# Fitting a nanobody to a RelE/ParE family toxin

How do you grip a surface that mixes greasy side chains, polar amides and the backbone of a strand? That was the problem posed by this site on a type II toxin-antitoxin system RelE/ParE family toxin from Weeksellaceae.

Here was the target: MVEKIIWTTQAKNELFDILDYWKNRNKSTIYSQKLFQLIQNQINLIILFPEIGRKTNFEDVRVKIIKEYLLFYEVKDSNLYILTIKSSKQNPNKFRIK

And here was the starting nanobody: QVQLQESGGGLVQPGGSLRLSCSASGSIIRDYSMGWYRQALGKQRELVANILPDGLEVYIDSVKGRFTISRDNAKNMVYLQMNSLKPEDTAVYFCNAQRRPGPLSSEIEDYWGQGTQVTVSS

Computed backbone of the complex, before any changes:
């Protein structure tokens, strides 16, 4: 059972960069707010079902697709680690996870 | 703080139905993910169903199509309608309320009721 959520510094920065990208592209925060809520809803689902994401080439790391983004996560010692958020146009097997 | 109280458990024959109720107090449940968990004797507690603040309903495979979770935010109530009950559904059923206080917070607010016994016996 997940008891805590830990965002890596990388994942936090990536989230803010994604939200800023859409705000600047659309000249509005509307889609950024929608995407933010969608990401939070997916995290709530991962808390309920830690194994809902697909396995990756990295042991214990799973990926959940959210629109065009890949949310990489790991559950260890009842902690949910949000590791990184990448564009789905990138091959998940090619990026590095710390 | 949220206090949760379950009711509606009991003894029922296979194929029967029960409706569990969960009354919440101390805070309104609108922004909480509300869930039902169960624990059979000698087993770990497992998720049965959850209803998220946006109304999304989630079920484990073994109860899908037989159990329905619902919420009434105005009455601060959550329900579990259990149909077509099987002996394998025998357990103590717990109501749960979860909320993340902020979108990047490491903390999960997590509140539990005392549980209500459901027994399905042939």
């Amino acid at each position: 059972m997940v008891e805590k959520i830990i965002w890596t510094t990388q994942a936090k920065n990536e989230l803010f960069d994604i939200l800023d990208y859409w705000k600047n592209r659309n000249k509005s925060t509307i889609y950024s707010q929608k995407l933010f809520q969608l990401i939070q809803n997916q995290i709530n689902l991962i808390i309920l079902f830690p194994e809902i994401g697909r396995k990756t080439n990295f042991e214990d790391v799973r990926v959940k697709i959210i629109k065009e983004y890949l949310l990489f996560y790991e559950v260890k010692d009842s902690n949910l680690y949000i590791l990184t958020i990448k564009s789905s146009k990138q091959n998940p097997n090619k990026f590095r996870i710390k | 703080q949220v206090q949760l109280q379950e009711s509606g458990g009991g003894l029922v024959q296979p194929g029967g139905s029960l409706r569990l109720s969960c009354s919440a107090s101390g805070s309104i449940i609108r922004d909480y993910s509300m869930g039902w968990y169960r624990q059979a004797l000698g087993k770990q507690r497992e998720l049965v169903a959850n209803i998220l603040p946006d109304g999304l309903e989630v079920y484990i495979d073994s109860v899908k199509g037989r159990f329905t979770i619902s919420r009434d935010n105005a009455k601060n109530m959550v329900y579990l309608q259990m149909n077509s009950l099987k002996p394998e559904d025998t357990a103590v059923y717990f109501c749960n309320a979860q909320r993340r206080p902020g979108p990047l917070s490491s903390e999960i607010e997590d509140y539990w009721g005392q549980g209500t016994q459901v027994t399905v016996s042939s």

Every structure and outcome came from computing and comparing predicted interfaces, and nothing was measured. Numbering ran sequentially along each chain, not by an antibody scheme. Each variant was built on the best design so far, the parent sequence, and only improvements were carried forward.

## I108L

We begin in the binder's CDR3, where I108 lay against target V2, E3, I5 and I47. Compared with the parent sequence, the leucine variant was predicted to bind equivalently. Leucine kept only E3 and I5, so a similar hydrophobe apparently sufficed.

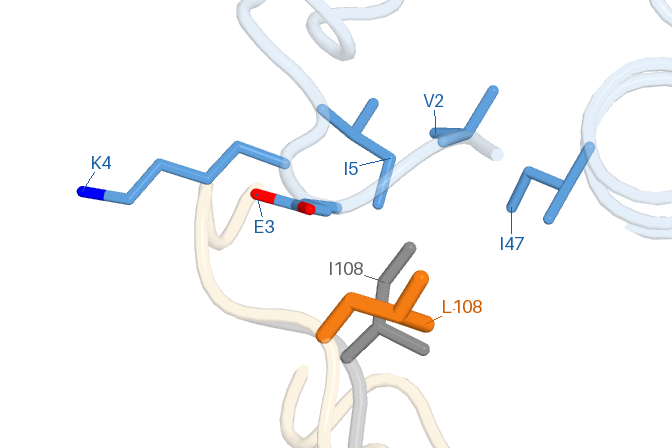
I108L beside target V2, E3, K4, I5 and I47, with the old side chain gray, the new orange and target residues blue. In every panel, a dashed line is a polar contact in that particular model; the text goes by what most predictions agree on, which may be fewer bonds.

## L56Q

Over in CDR2, binder L56 had no consistent partner. Following L56Q, the complex showed improved predicted binding, and the substitution was kept. Glutamine rested against target L45, perhaps using its methylenes while leaving its amide in water.

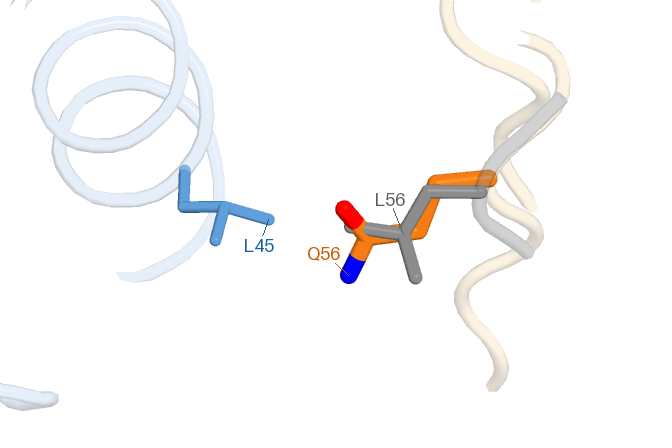
L56Q beside target L45.

## D110E

Binder D110, in CDR3, only grazed target M1. Computed binding for D110E was unaltered. The longer acid still just brushed M1.

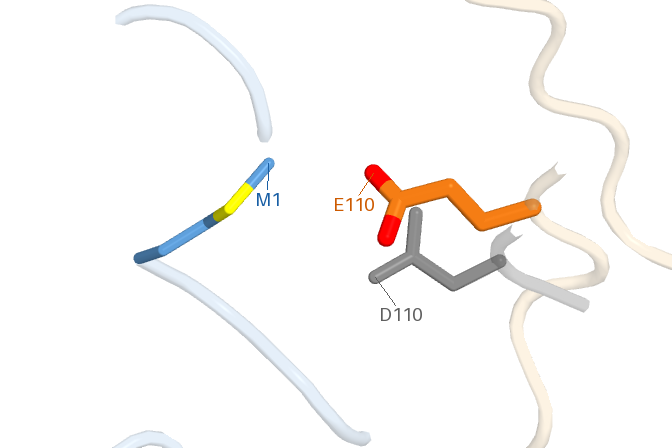
D110E beside target M1.

## P103F

Binder P103, in CDR3, sat against target F36 and Q40. With phenylalanine, the predicted verdict was worse binding. The new residue added target L15 and F16 and a backbone hydrogen bond to W7, while binder I108 lost target I47. Losing proline's rigidity, or shifting the loop, may have outweighed the gains.

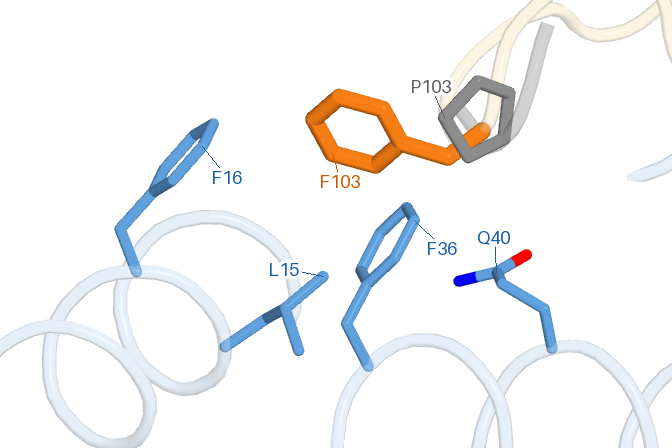
P103F among target L15, F16, F36 and Q40.

## S106G

Binder S106, also in CDR3, hydrogen-bonded backbone to backbone with target I5. The glycine variant was predicted to bind better, and it became the parent sequence.

That bond survived and others appeared, from binder S105 to the target's W7 backbone and between the backbones of binder I108 and target E3, although binder P103 left target Q40. Glycine's freedom probably let the loop settle along the target strand.

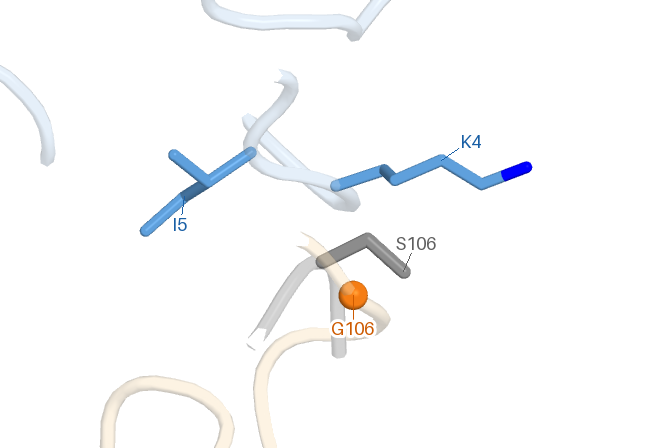
S106G beside target K4 and I5.

## G106T

Threonine then replaced that glycine, the backbone partner of target I5. Following G106T, modelled binding was impaired. Threonine kept the bond and leaned on I5, but the new hydrogen bonds from binder S105 and I108 vanished, suggesting that a side chain here disturbed the loop's fit.

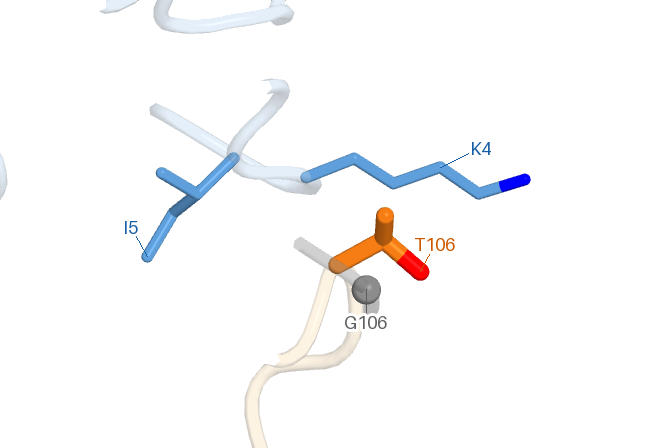
G106T beside target K4 and I5.

## V58I

Binder V58, in CDR2, touched target F49. For V58I, computed binding was about the same. Isoleucine also reached target L45, without evident benefit.

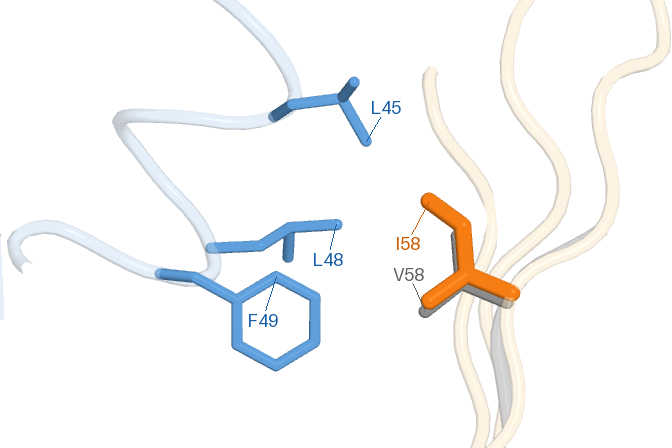
V58I near target L45, L48 and F49.

## S105H

In CDR3, binder S105 hydrogen-bonded to the backbone of target W7. The verdict on histidine was worsened predicted binding. It kept that bond, added one to target K12, and contacted I6, W7 and K12. Those gains did not explain the result, though the ring may have been too bulky.

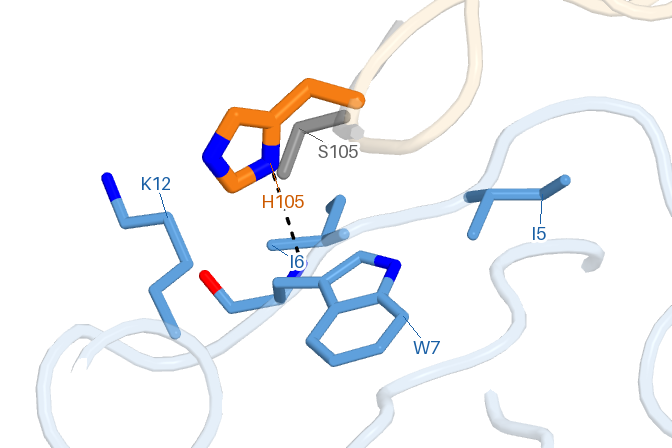
S105H among target I5, I6, W7 and K12.

## R100Q

Binder R100, in CDR3, lay across target I5, Q40 and I43 and hydrogen-bonded to Q40 and N44. Set against the parent sequence, the glutamine variant was predicted to bind better, and it was carried forward.

Glutamine preserved the packing and the N44 bond, and now bonded to the backbone of Q40. Binder S33 also gained a bond to target N44. A shorter, neutral side chain was plausibly easier to bury among these uncharged residues.

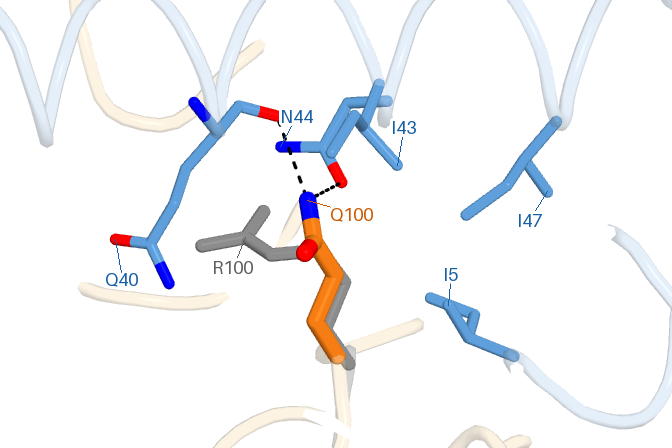
R100Q among target I5, Q40, I43, N44 and I47.

## D54I

Binder D54, in CDR2, touched and hydrogen-bonded to target N41. Following D54I, predicted binding was unchanged. Isoleucine kept only the packing, and binder S33 lost its bond to target N44. Binder Q56 picked up a bond to target N41, perhaps compensating.

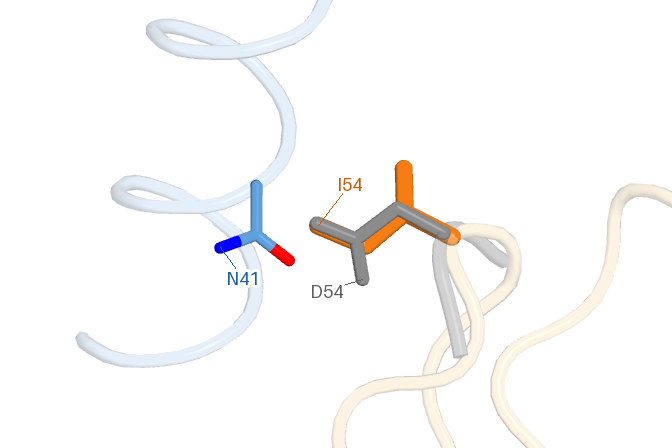
D54I beside target N41.

## I108R

By now, binder I108 paired its backbone with target E3 while contacting V2, E3, I5 and I47. Computed binding for I108R was far weaker. Arginine kept the pairing and bonded to the V2 backbone, but its packing shrank to I47. Placing a charge in this largely greasy patch was probably costly.

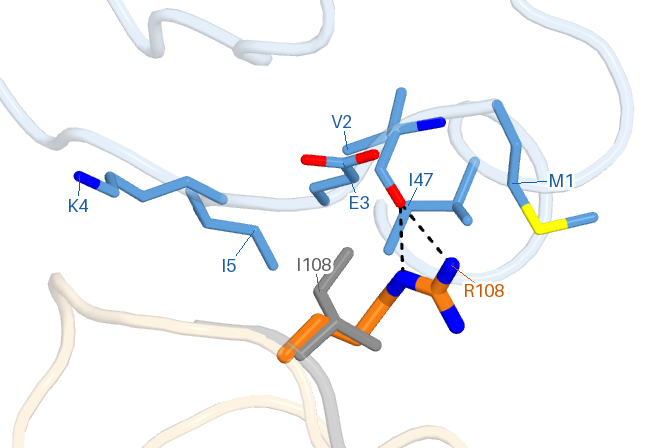
I108R among target M1, V2, E3, K4, I5 and I47.

## S105M

Methionine next replaced binder S105, the partner of the target's W7 backbone. The predicted verdict was much worse binding. Methionine touched target I6, but the hydrogen bond was gone. Together with histidine, this suggested a need for something both small and polar.

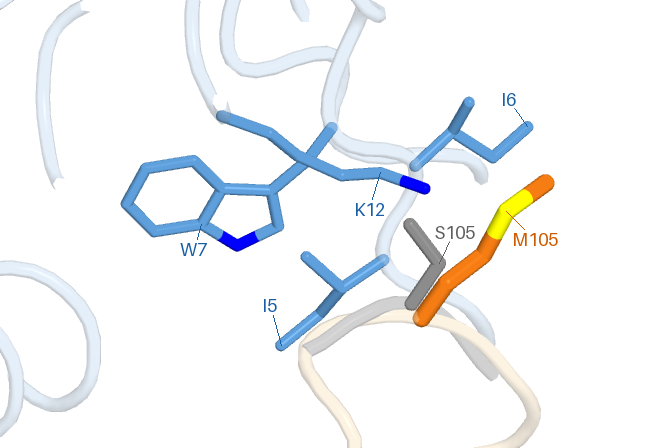
S105M among target I5, I6, W7 and K12.

## I108H

Histidine then took the place of binder I108 against target V2, E3, I5 and I47. This variant was predicted to bind worse than the parent sequence. Histidine touched only E3 and I5 and lost the backbone pairing, while binder L104 left target W7 and K12. A flat, polar ring seemed a poor substitute for an aliphatic chain.

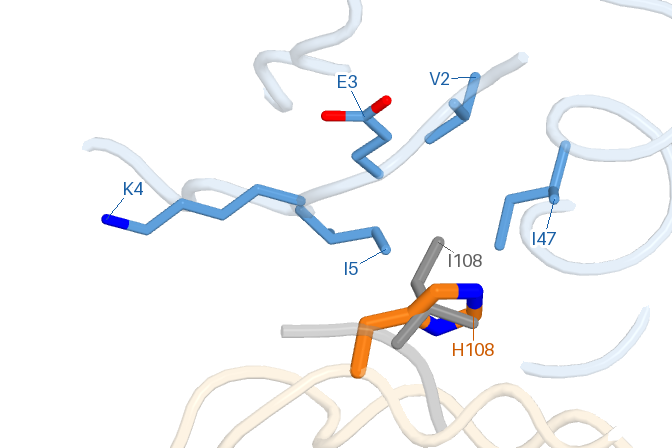
I108H among target V2, E3, K4, I5 and I47.

## G106P

Back to binder G106 and its backbone bond with target I5. Following G106P, the complex showed severely impaired predicted binding. The bond persisted, but binder L104 lost target W7 and K12, and binder P103 moved onto target W7, L15 and F16. Proline's constrained backbone likely reshaped the loop.

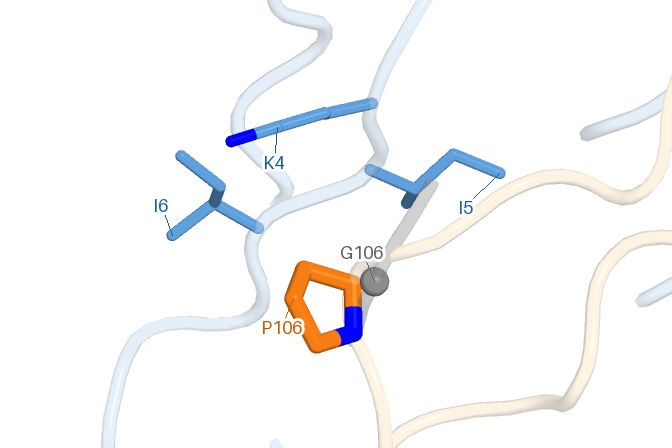
G106P beside target K4, I5 and I6.

## V58T

Threonine put a hydroxyl where binder V58 met target F49. Computed binding was unaltered. The similarly shaped side chain retained that contact, suggesting a tolerant position.

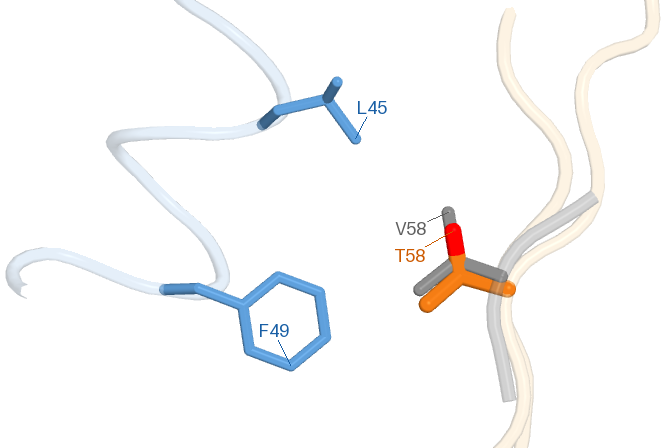
V58T near target L45 and F49.

## E107Q

Binder E107, in CDR3, only skimmed target E3 and K4. With glutamine, predicted binding held steady. It settled against K4, and the lost charge seemed unimportant.

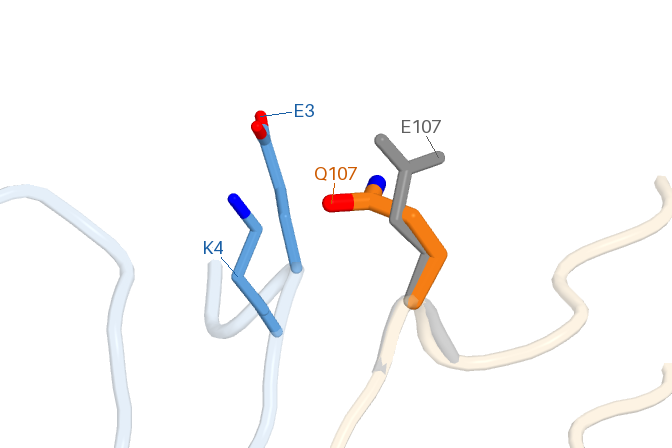
E107Q beside target E3 and K4.

## E107P

Proline was also tried at binder E107, on the fringe of target E3 and K4. Its modelled binding was judged equivalent to that of the parent sequence. Contact stayed marginal, and the loop apparently accommodated the ring.

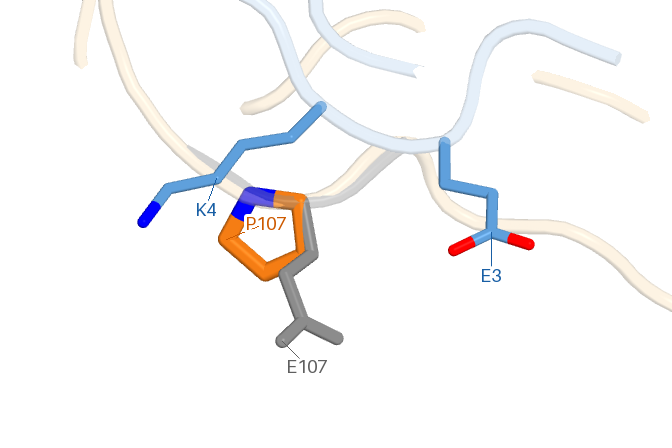
E107P beside target E3 and K4.

## L104I

Binder L104, in CDR3, nestled among target W7, K12, L15 and F36. Following L104I, predicted binding was impaired. Isoleucine merely brushed target I5, W7 and K12. Branching closer to the backbone probably kept it from filling the same space.

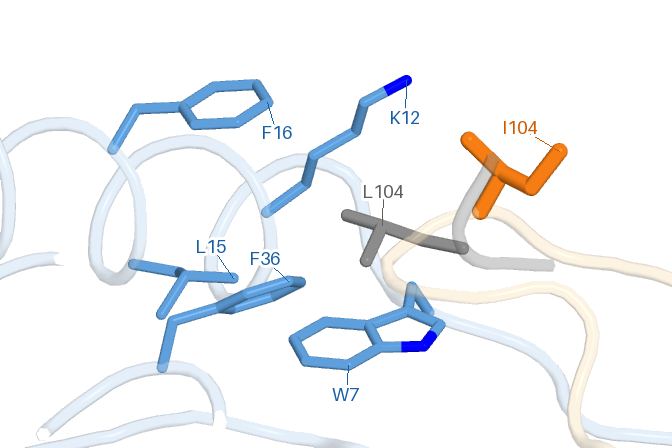
L104I among target W7, K12, L15, F16 and F36.

## G106L

Leucine replaced binder G106, opposite target I5. Computed binding was far weaker. Leucine kept the backbone bond and touched target I6, but binder L104 lost target W7, K12 and L15. As with proline, the change seemed to dislodge a nearby anchor.

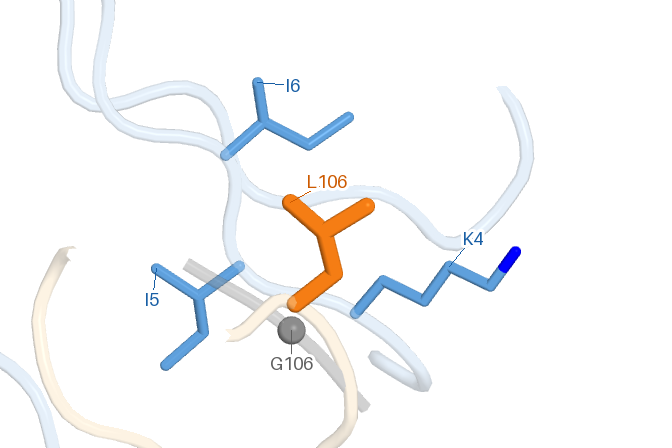
G106L beside target K4, I5 and I6.

## The substitutions together

The best design carried L56Q/R100Q/S106G. It was predicted to bind far better than the starting nanobody, with a confidently modelled interface.

Here was its sequence: QVQLQESGGGLVQPGGSLRLSCSASGSIIRDYSMGWYRQALGKQRELVANILPDGQEVYIDSVKGRFTISRDNAKNMVYLQMNSLKPEDTAVYFCNAQRQPGPLSGEIEDYWGQGTQVTVSS

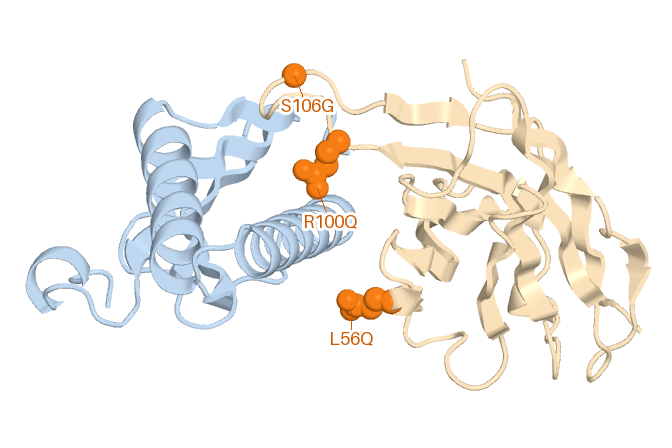
The whole final complex, with the target pale blue, the binder pale orange and the L56Q/R100Q/S106G positions as orange spheres.

So what did this target want? The predictions favored a CDR3 lying along the target's N-terminal strand, with hydrogen bonds to the backbone of E3, I5 and W7. In the binder, that meant a small, polar serine at 105 and glycine at 106, flanked by leucine at 104 and an aliphatic residue at 108. Against the target's helix, they favored neutral glutamine at binder positions 100 and 56. Binder positions 54, 58, 107 and 110 tolerated the substitutions tried.

The predictions argued against any side chain tried at 106, bulk at 105, arginine or histidine at 108, isoleucine at 104 and phenylalanine at 103. Several of those made new contacts, so they favored keeping the whole loop seated over adding contacts at one residue.